Varying a minibinder against a Herbaspirillum TIGR00725 family protein

Our target was a TIGR00725 family protein from Herbaspirillum, with this sequence: MQLQDVDNQLSQETQEVLAQLAQRQAGANAIRQPVAIIGPGEATDEQKASALRIARALAGAGVPIICGGKGGVMEAAAQGARDAGGLVIGILPDADAASGNAYLSVVLPTGLGEARNAVIASSAICLIAVGGGWGTISEMALGLKWNKPVFATYDAEKIPGIQQFDSVEMLIFRVAGWLCG

Our starting design was this 66-residue minibinder: NPIIELKIALLRAWLEALEMVMNMATSFYNNTSSKEKKKKYRDAYQEVSDWYDYTMRRLEKLLAMR

A model of the two together, with the target as the first chain:
């Protein structure tokens, strides 16, 4: 298995900000709202690796993750959170909990179809988009509408108001720094 | 019924997001001379419009239950 790129080193600066976030999350002022990780259900290997790396870093620092609970980016994010021993919540479009990916900590079937994306965006403290088609862009639009920070990888469409990054590490650094306050 | 009202609110929020994305696709279409990109944005508009129509029909069913 070729997962070495997702396990490789974060810079000392990024490790320091994640440690600061972990210290916050271990204390009385822990952030209780999850970070949303959104992206396509059919994803490239690079997109999956990115989602896994982002989720592992944030969940490893004690931040809950929320996602759509299905495949692709959603599944990779759930796996990353699980690898870190963290919490990942899946908000499923259908009413059948069995349709969620195997890595979810908590499975919440809604039966809302794509409109369940409003639950994800409403619940999240911020949204992180890893690639994405127009469904992912629609979730980003909800984030913008509700004044939540929206961070995105390099392969998303450039949209006004979205903080977009050429490097997964820089995205992690910026999100973790923002969460620390 | 508070559950029906919550579902209506969520569907309305999603419809607003889809409308925003259709407007963005139109803007991207109008602002490129690339034939390949124009097709991409036209197809995106149609896909999102289909989702909008589907979501609208679900909303109409819930409104009828009020």
């Amino acid at each position: 298995m070729q997962l070495q790129d997702v396990d490789n080193q974060l810079s000392q600066e990024t490790q320091e900000v994640l440690a600061q976030l972990a210290q916050r999350q271990a204390g009385a002022n822990a952030i209780r709202q999850p970070v949303a990780i959104i992206g396509p259900g059919e994803a490239t290997d690079e997109q999956k690796a990115s989602a896994l790396r982002i989720a592992r870093a944030l969940a490893g620092a004690g931040v809950p993750i929320i996602c759509g609970g299905k495949g692709g980016v959603m599944e990779a994010a759930a796996q990353g959170a699980r690898d870190a021993g963290g919490l990942v919540i899946g908000i499923l479009p259908d009413a059948d909990a069995a349709s969620g990916n195997a890595y979810l900590s908590v499975v919440l079937p809604t039966g809302l179809g794509e409109a369940r994306n409003a639950v994800i965006a409403s619940s999240a403290i911020c949204l992180i988009a890893v690639g994405g088609g127009w469904g992912t862009i629609s979730e980003m639009a909800l984030g913008l509408k509700w004044n939540k920070p929206v961070f995105a990888t390099y392969d998303a469409e450039k949209i006004p108001g979205i903080q977009q990054f050429d490097s997964v590490e820089m995205l992690i650094f910026r999100v973790a720094g923002w969460l620390c306050g | 019924n508070p559950i029906i009202e919550l579902k209506i609110a969520l569907l309305r929020a999603w419809l607003e997001a889809l409308e925003m994305v259709m407007n963005m696709a139109t803007s991207f279409y109008n602002n490129t001379s690339s034939k390949e990109k124009k097709k991409k944005y036209r197809d995106a508009y149609q896909e999102v419009s289909d989702w909008y129509d589907y979501t609208m029909r679900r909303l109409e069913k819930l409104l009828a239950m009020r």

The site spanned two helical stretches of the target, around E114 to A118 and W134 to W146, and loops around L112 and E157. The binder's first helix laid L10, L11, W14, A17 and V21 against the helical stretches, while its second reached target W134 and both loops.

Every structure and outcome here was computed, and none was confirmed by experiment. Each candidate was made from, and compared with, the best design so far, which I'll call the template.

1. The V21→L variant, modelled in complex with the target, was seemingly a weaker binder. On the first helix, valine had nestled against target W134, I137 and S138. With leucine the binder could not be placed reliably, so we can only infer that the longer side chain lacked room. The starting design remained the template.

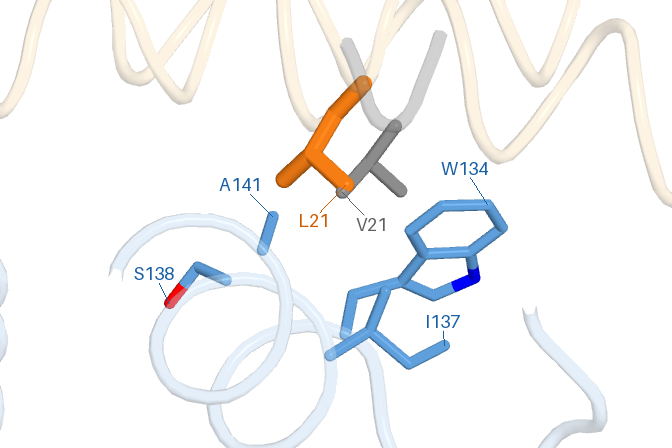
V21→L, with the old side chain in gray, the new one in orange, and target W134, I137, S138 and A141 in blue. In every panel, a dashed line is a polar contact in that particular model; the description keeps to bonds found in a majority of the models.

2. When L11→H was applied to the first helix, binding was predicted to go up. Histidine rested on target A115, just as leucine had, while binder R58 lost its packing and backbone hydrogen bond with target L112. Those contacts did not explain the gain. This candidate became the template.

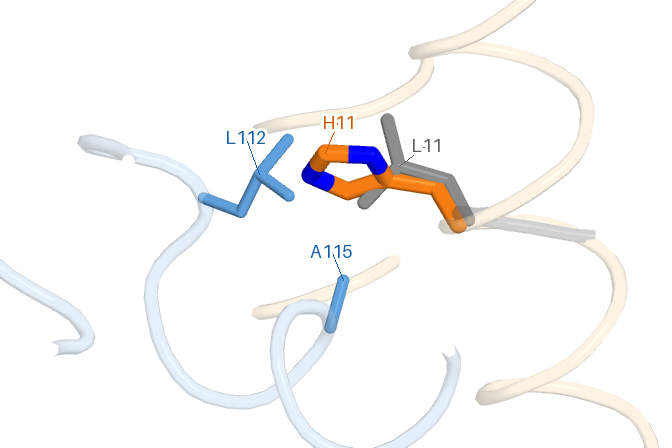
L11→H beside target L112 and A115.

3. F28→W, further along that helix, was probably a neutral change, according to the prediction. In this template phenylalanine only grazed target K158 and P160, whereas the larger tryptophan lay against W134 and I159. The fuller contact brought no evident advantage, and the template kept F28.

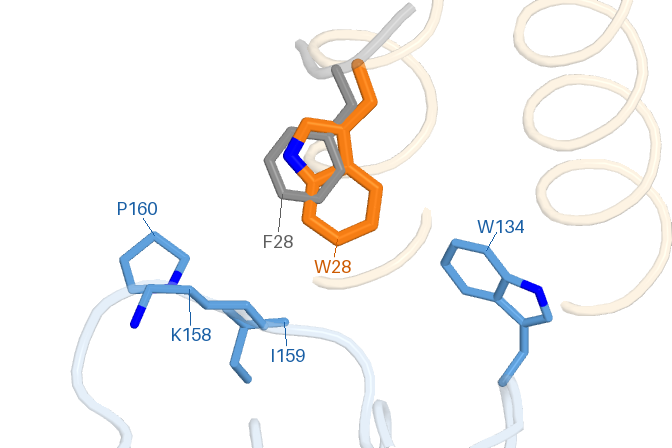
F28→W among target W134, K158, I159 and P160.

4. The predicted effect of W14→R on binding was severely detrimental. From the first helix, tryptophan had bridged both helical stretches of the target, touching E114, A115, N117, S138, E139 and L142. Arginine retained only E114, and binder R58 lost its hydrogen bond to target G111. Despite some new packing elsewhere, a flexible, charged chain apparently could not replace the broad ring. W14 stayed.

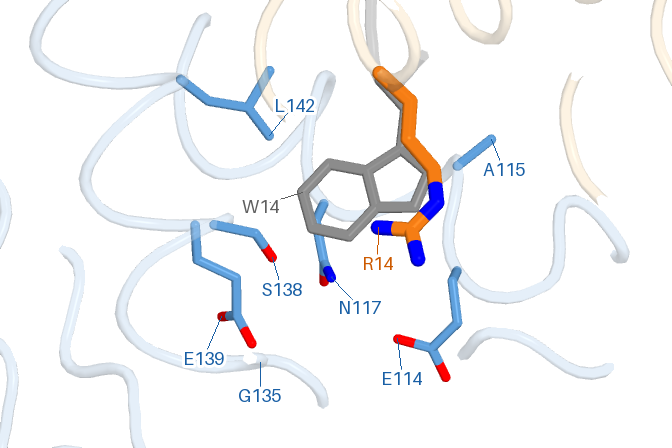
W14→R surrounded by target E114, A115, N117, S138, E139 and L142.

5. Predicted binding with A44→G improved greatly. On the second helix, alanine had pressed against target W134. Glycine scarcely reached that ring, and binder A25 now met it from the first helix. Glycine usually costs a helix some stability, but removing the methyl group may have let W134 settle between the binder's helices. The template now carried H11 and G44.

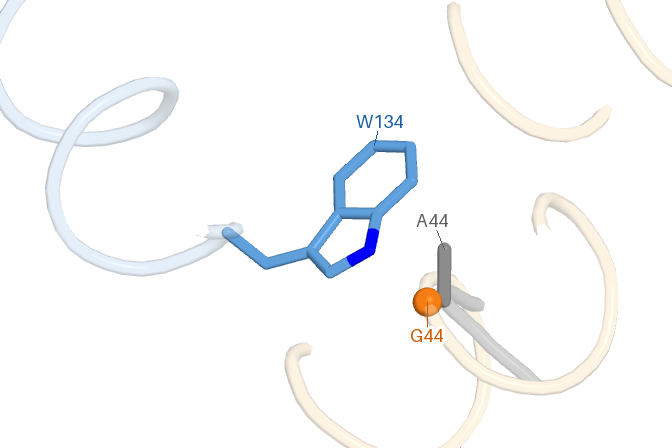
A44→G next to target W134.

6. In the presence of V48→K, modelled binding appeared sharply diminished. This second-helix valine had leaned on target W134. Lysine kept that contact and added hydrogen bonds to the W134 backbone and to S138. However, binder E47 lost W134, and binder W51 traded W134 and G135 for target E114. The new bonds probably could not repay the disturbed packing and the cost of partly burying a charge. The template was unchanged.

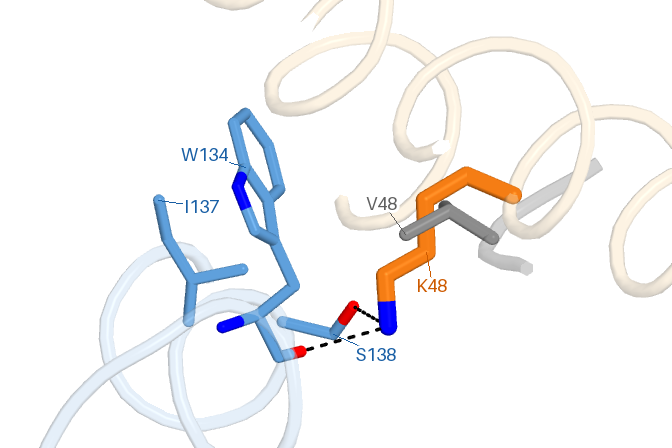
V48→K with target W134, I137 and S138.

7. The V48→S variant seemed, in the modelled complex, to be a weaker binder. Serine hardly reached target W134, where valine had made good contact, and binder W51 again left W134 and G135 for target E114. A long and a short polar residue had now both fallen behind, suggesting that this spot needed valine's compact, nonpolar bulk. V48 was retained.

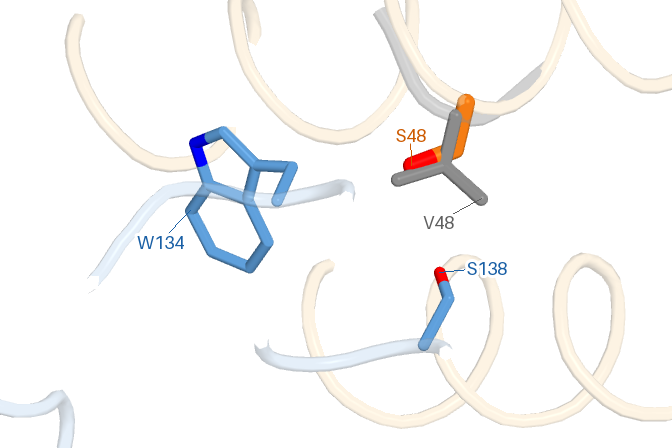
V48→S near target W134 and S138.

8. With L10→Y applied to the first helix, computed binding stayed about flat. Tyrosine covered the same target residues as leucine, namely L112, A118 and V119. This nonpolar patch seemed to accept a ring without rewarding it, and the mutation was not carried forward.

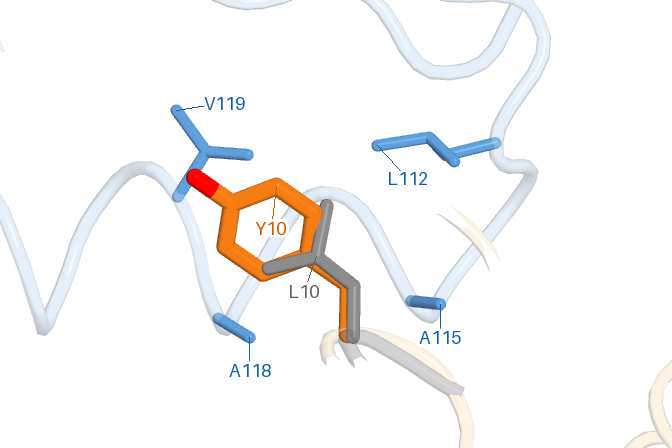
L10→Y alongside target L112, A115, A118 and V119.

9. A17→L, by the prediction, probably made a much worse binder. Alanine had sat against target L142, roughly a helical turn from binder W14. The leucine candidate gave no dependable bound arrangement to inspect, but crowding where the helices approached closely was a plausible cause. The template kept its alanine.

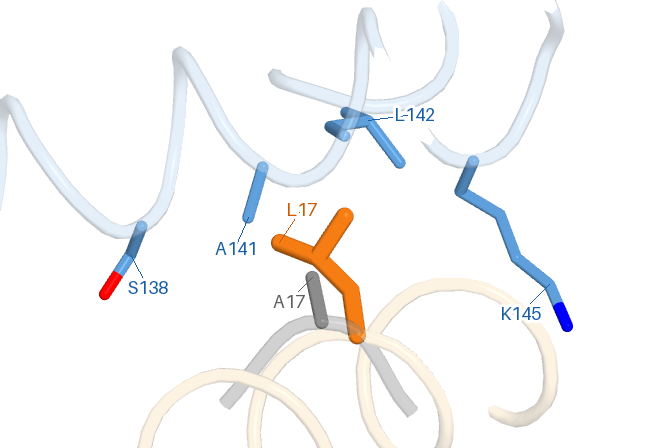
A17→L facing target S138, A141, L142 and K145.

10. The computed effect of H11→M + R58→Y on binding was unfavorable. Methionine preserved histidine's contact with target A115. On the second helix, tyrosine gave up arginine's hydrogen bond to the target G111 backbone and found no lasting partner. Binder L10 also lost target L112, and binder E47 lost W134. The missing hydrogen bond may have mattered, but neither mutation was tested alone, and neither was kept.

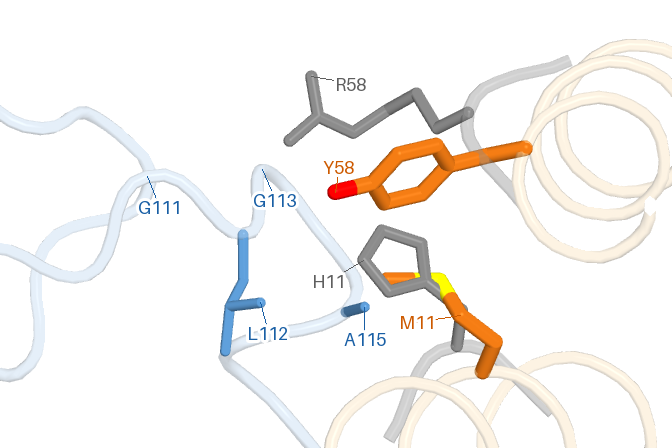
H11→M + R58→Y with target G111, L112, G113 and A115.

11. Predicted binding with V21→L + M24→I worsened dramatically. On the first helix, V21 had touched target W134, I137 and S138, and M24 had touched I159. The double mutant had no trustworthy placement. V21→L had already fared poorly in the starting design, but the template had since changed, so we could not assign the larger drop to isoleucine. Both were set aside.

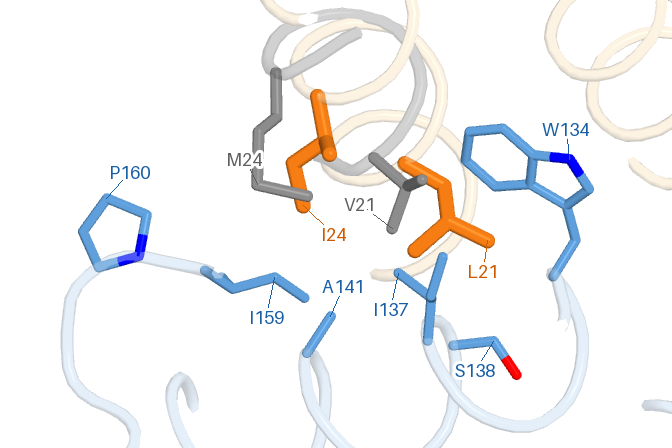
V21→L + M24→I among target W134, I137, S138, A141, I159 and P160.

12. In the presence of Y41→N, binding appeared reduced in the prediction. This second-helix tyrosine had done two jobs, lying against target W134 and hydrogen bonding to E157. Asparagine merely brushed W134 and made no such bond, presumably because it was too short to serve either partner. Y41 remained.

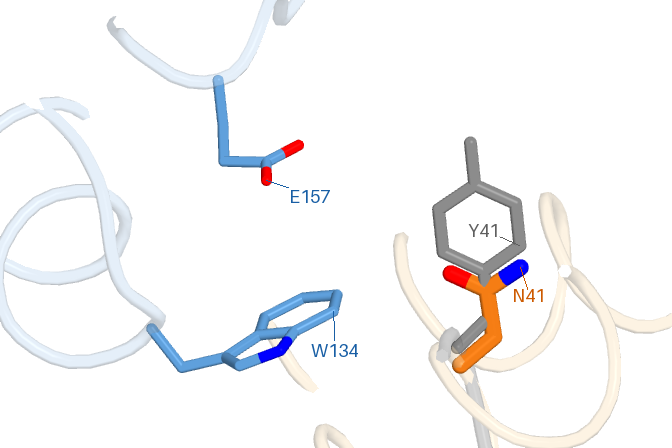
Y41→N beside target W134 and E157.

13. The A17→D + A25→G variant, modelled with the target, was seemingly a far weaker binder. These first-helix alanines had contacted target L142 and W134, respectively, and without them no reliable complex emerged. Aspartate may have put a charge against nonpolar surface, and glycine may have removed packing or loosened the helix. Their shares could not be separated, and the template stood.

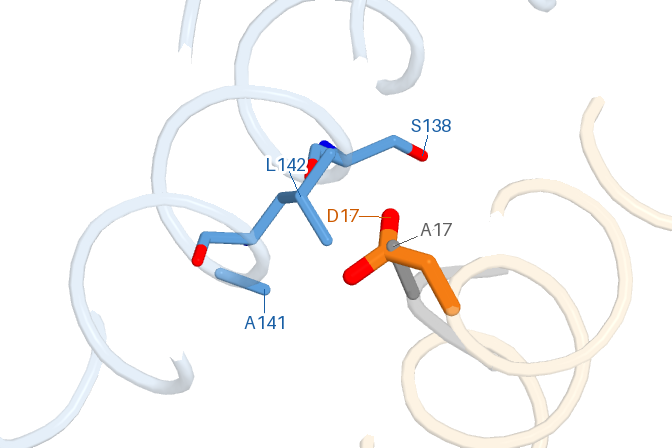
A17→D, one mutation of the pair, with target S138, A141 and L142.

14. When A17→I was applied, binding was predicted to go down steeply. Where alanine had met only target L142, isoleucine also touched S138, A141 and K145. Yet along the same helix, binder L10 lost target A118 and V119, and binder A13 lost W146. The branched side chain probably propped the helix away from the target, consistent with the leucine result. A17 stayed.

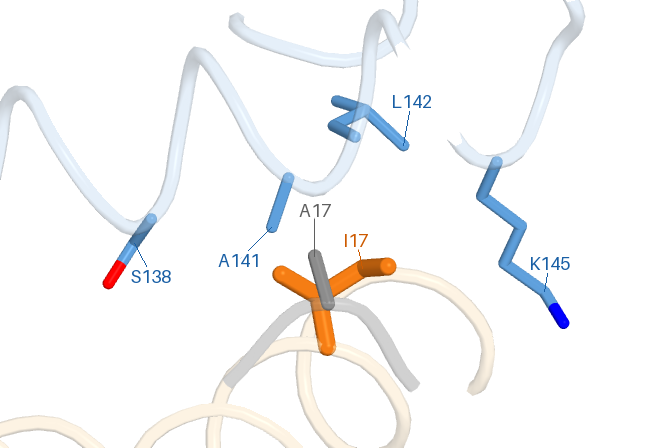
A17→I facing target S138, A141, L142 and K145.

15. L10→A + F28→W probably made a better binder, as computed. Alanine kept target L112 but gave up A118 and V119. Tryptophan lay against target W134, E157 and I159, where phenylalanine had only skimmed the loop from E157 to P160. Binder Y41 gained packing against E157, and binder E47 lost W134. The larger ring may have helped, but F28→W alone had been neutral on an earlier template and L10→A was never tested alone, so the credit went to the pair. Both entered the template.

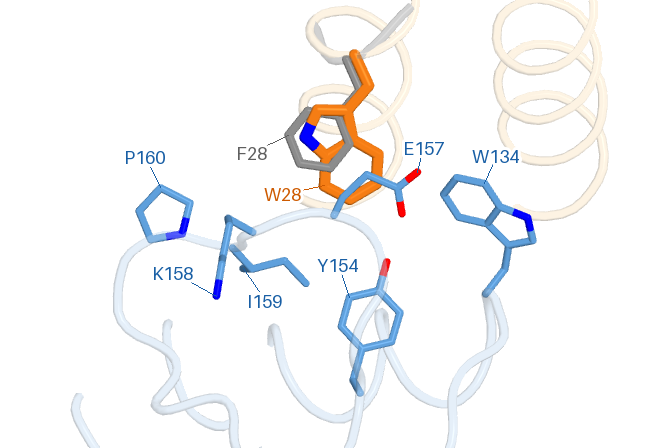
F28→W, one mutation of the pair, among target W134, Y154, E157, K158, I159 and P160.

16. The effect of Y41→R on predicted binding was detrimental. Arginine formed a salt bridge with target E157 but lost tyrosine's packing against W134 and E157, and binder K40 lost its own bridge to E157. Apparently one ion pair had simply replaced another at the price of an aromatic contact. The template kept Y41.

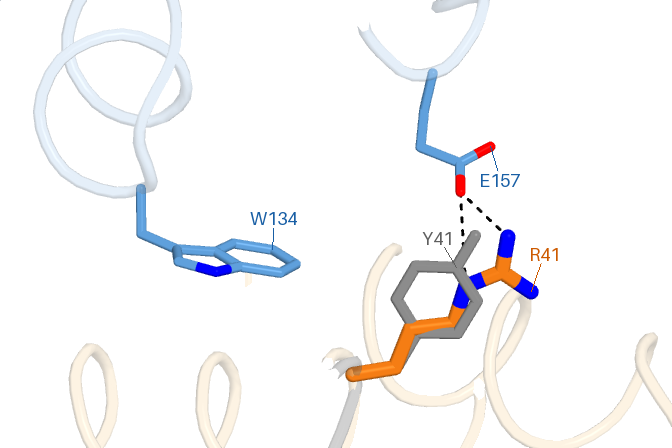
Y41→R beside target W134 and E157.

The best design overall was candidate 15, carrying L10→A + L11→H + F28→W + A44→G. Its interface was modelled with confidence, and it was predicted to bind far better than the start. Here is its sequence: NPIIELKIAAHRAWLEALEMVMNMATSWYNNTSSKEKKKKYRDGYQEVSDWYDYTMRRLEKLLAMR

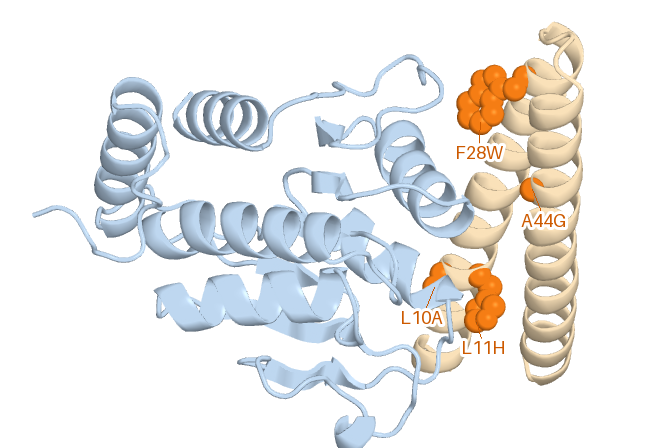
The whole final complex, with the target in pale blue, the binder in pale orange, and side chains that differ from the start as orange spheres.

So what did this target want from a binder? On the binder's first helix, the predictions favored a broad aromatic W14 bridging the target's helical stretches, a small A17 against target L142, and a compact V21. Histidine was preferred to leucine at binder position 11, for reasons the contacts left open, while position 10 tolerated different sizes.

Around target W134, the predictions favored an enclosure of binder A25, Y41, V48 and W51, with glycine at 44 apparently making room, and W28 when paired with A10. Polar links ran from binder E16 to target K145, from K40 and Y41 to target E157, and from R58 to the target G111 backbone, though their separate worth was not established.

The predictions argued against extra bulk at binder positions 17 and 21, polar side chains at 48, and giving up the rings at 14 and 41. Above all, they did not favor a new hydrogen bond or salt bridge that came at the expense of the packing around target W134.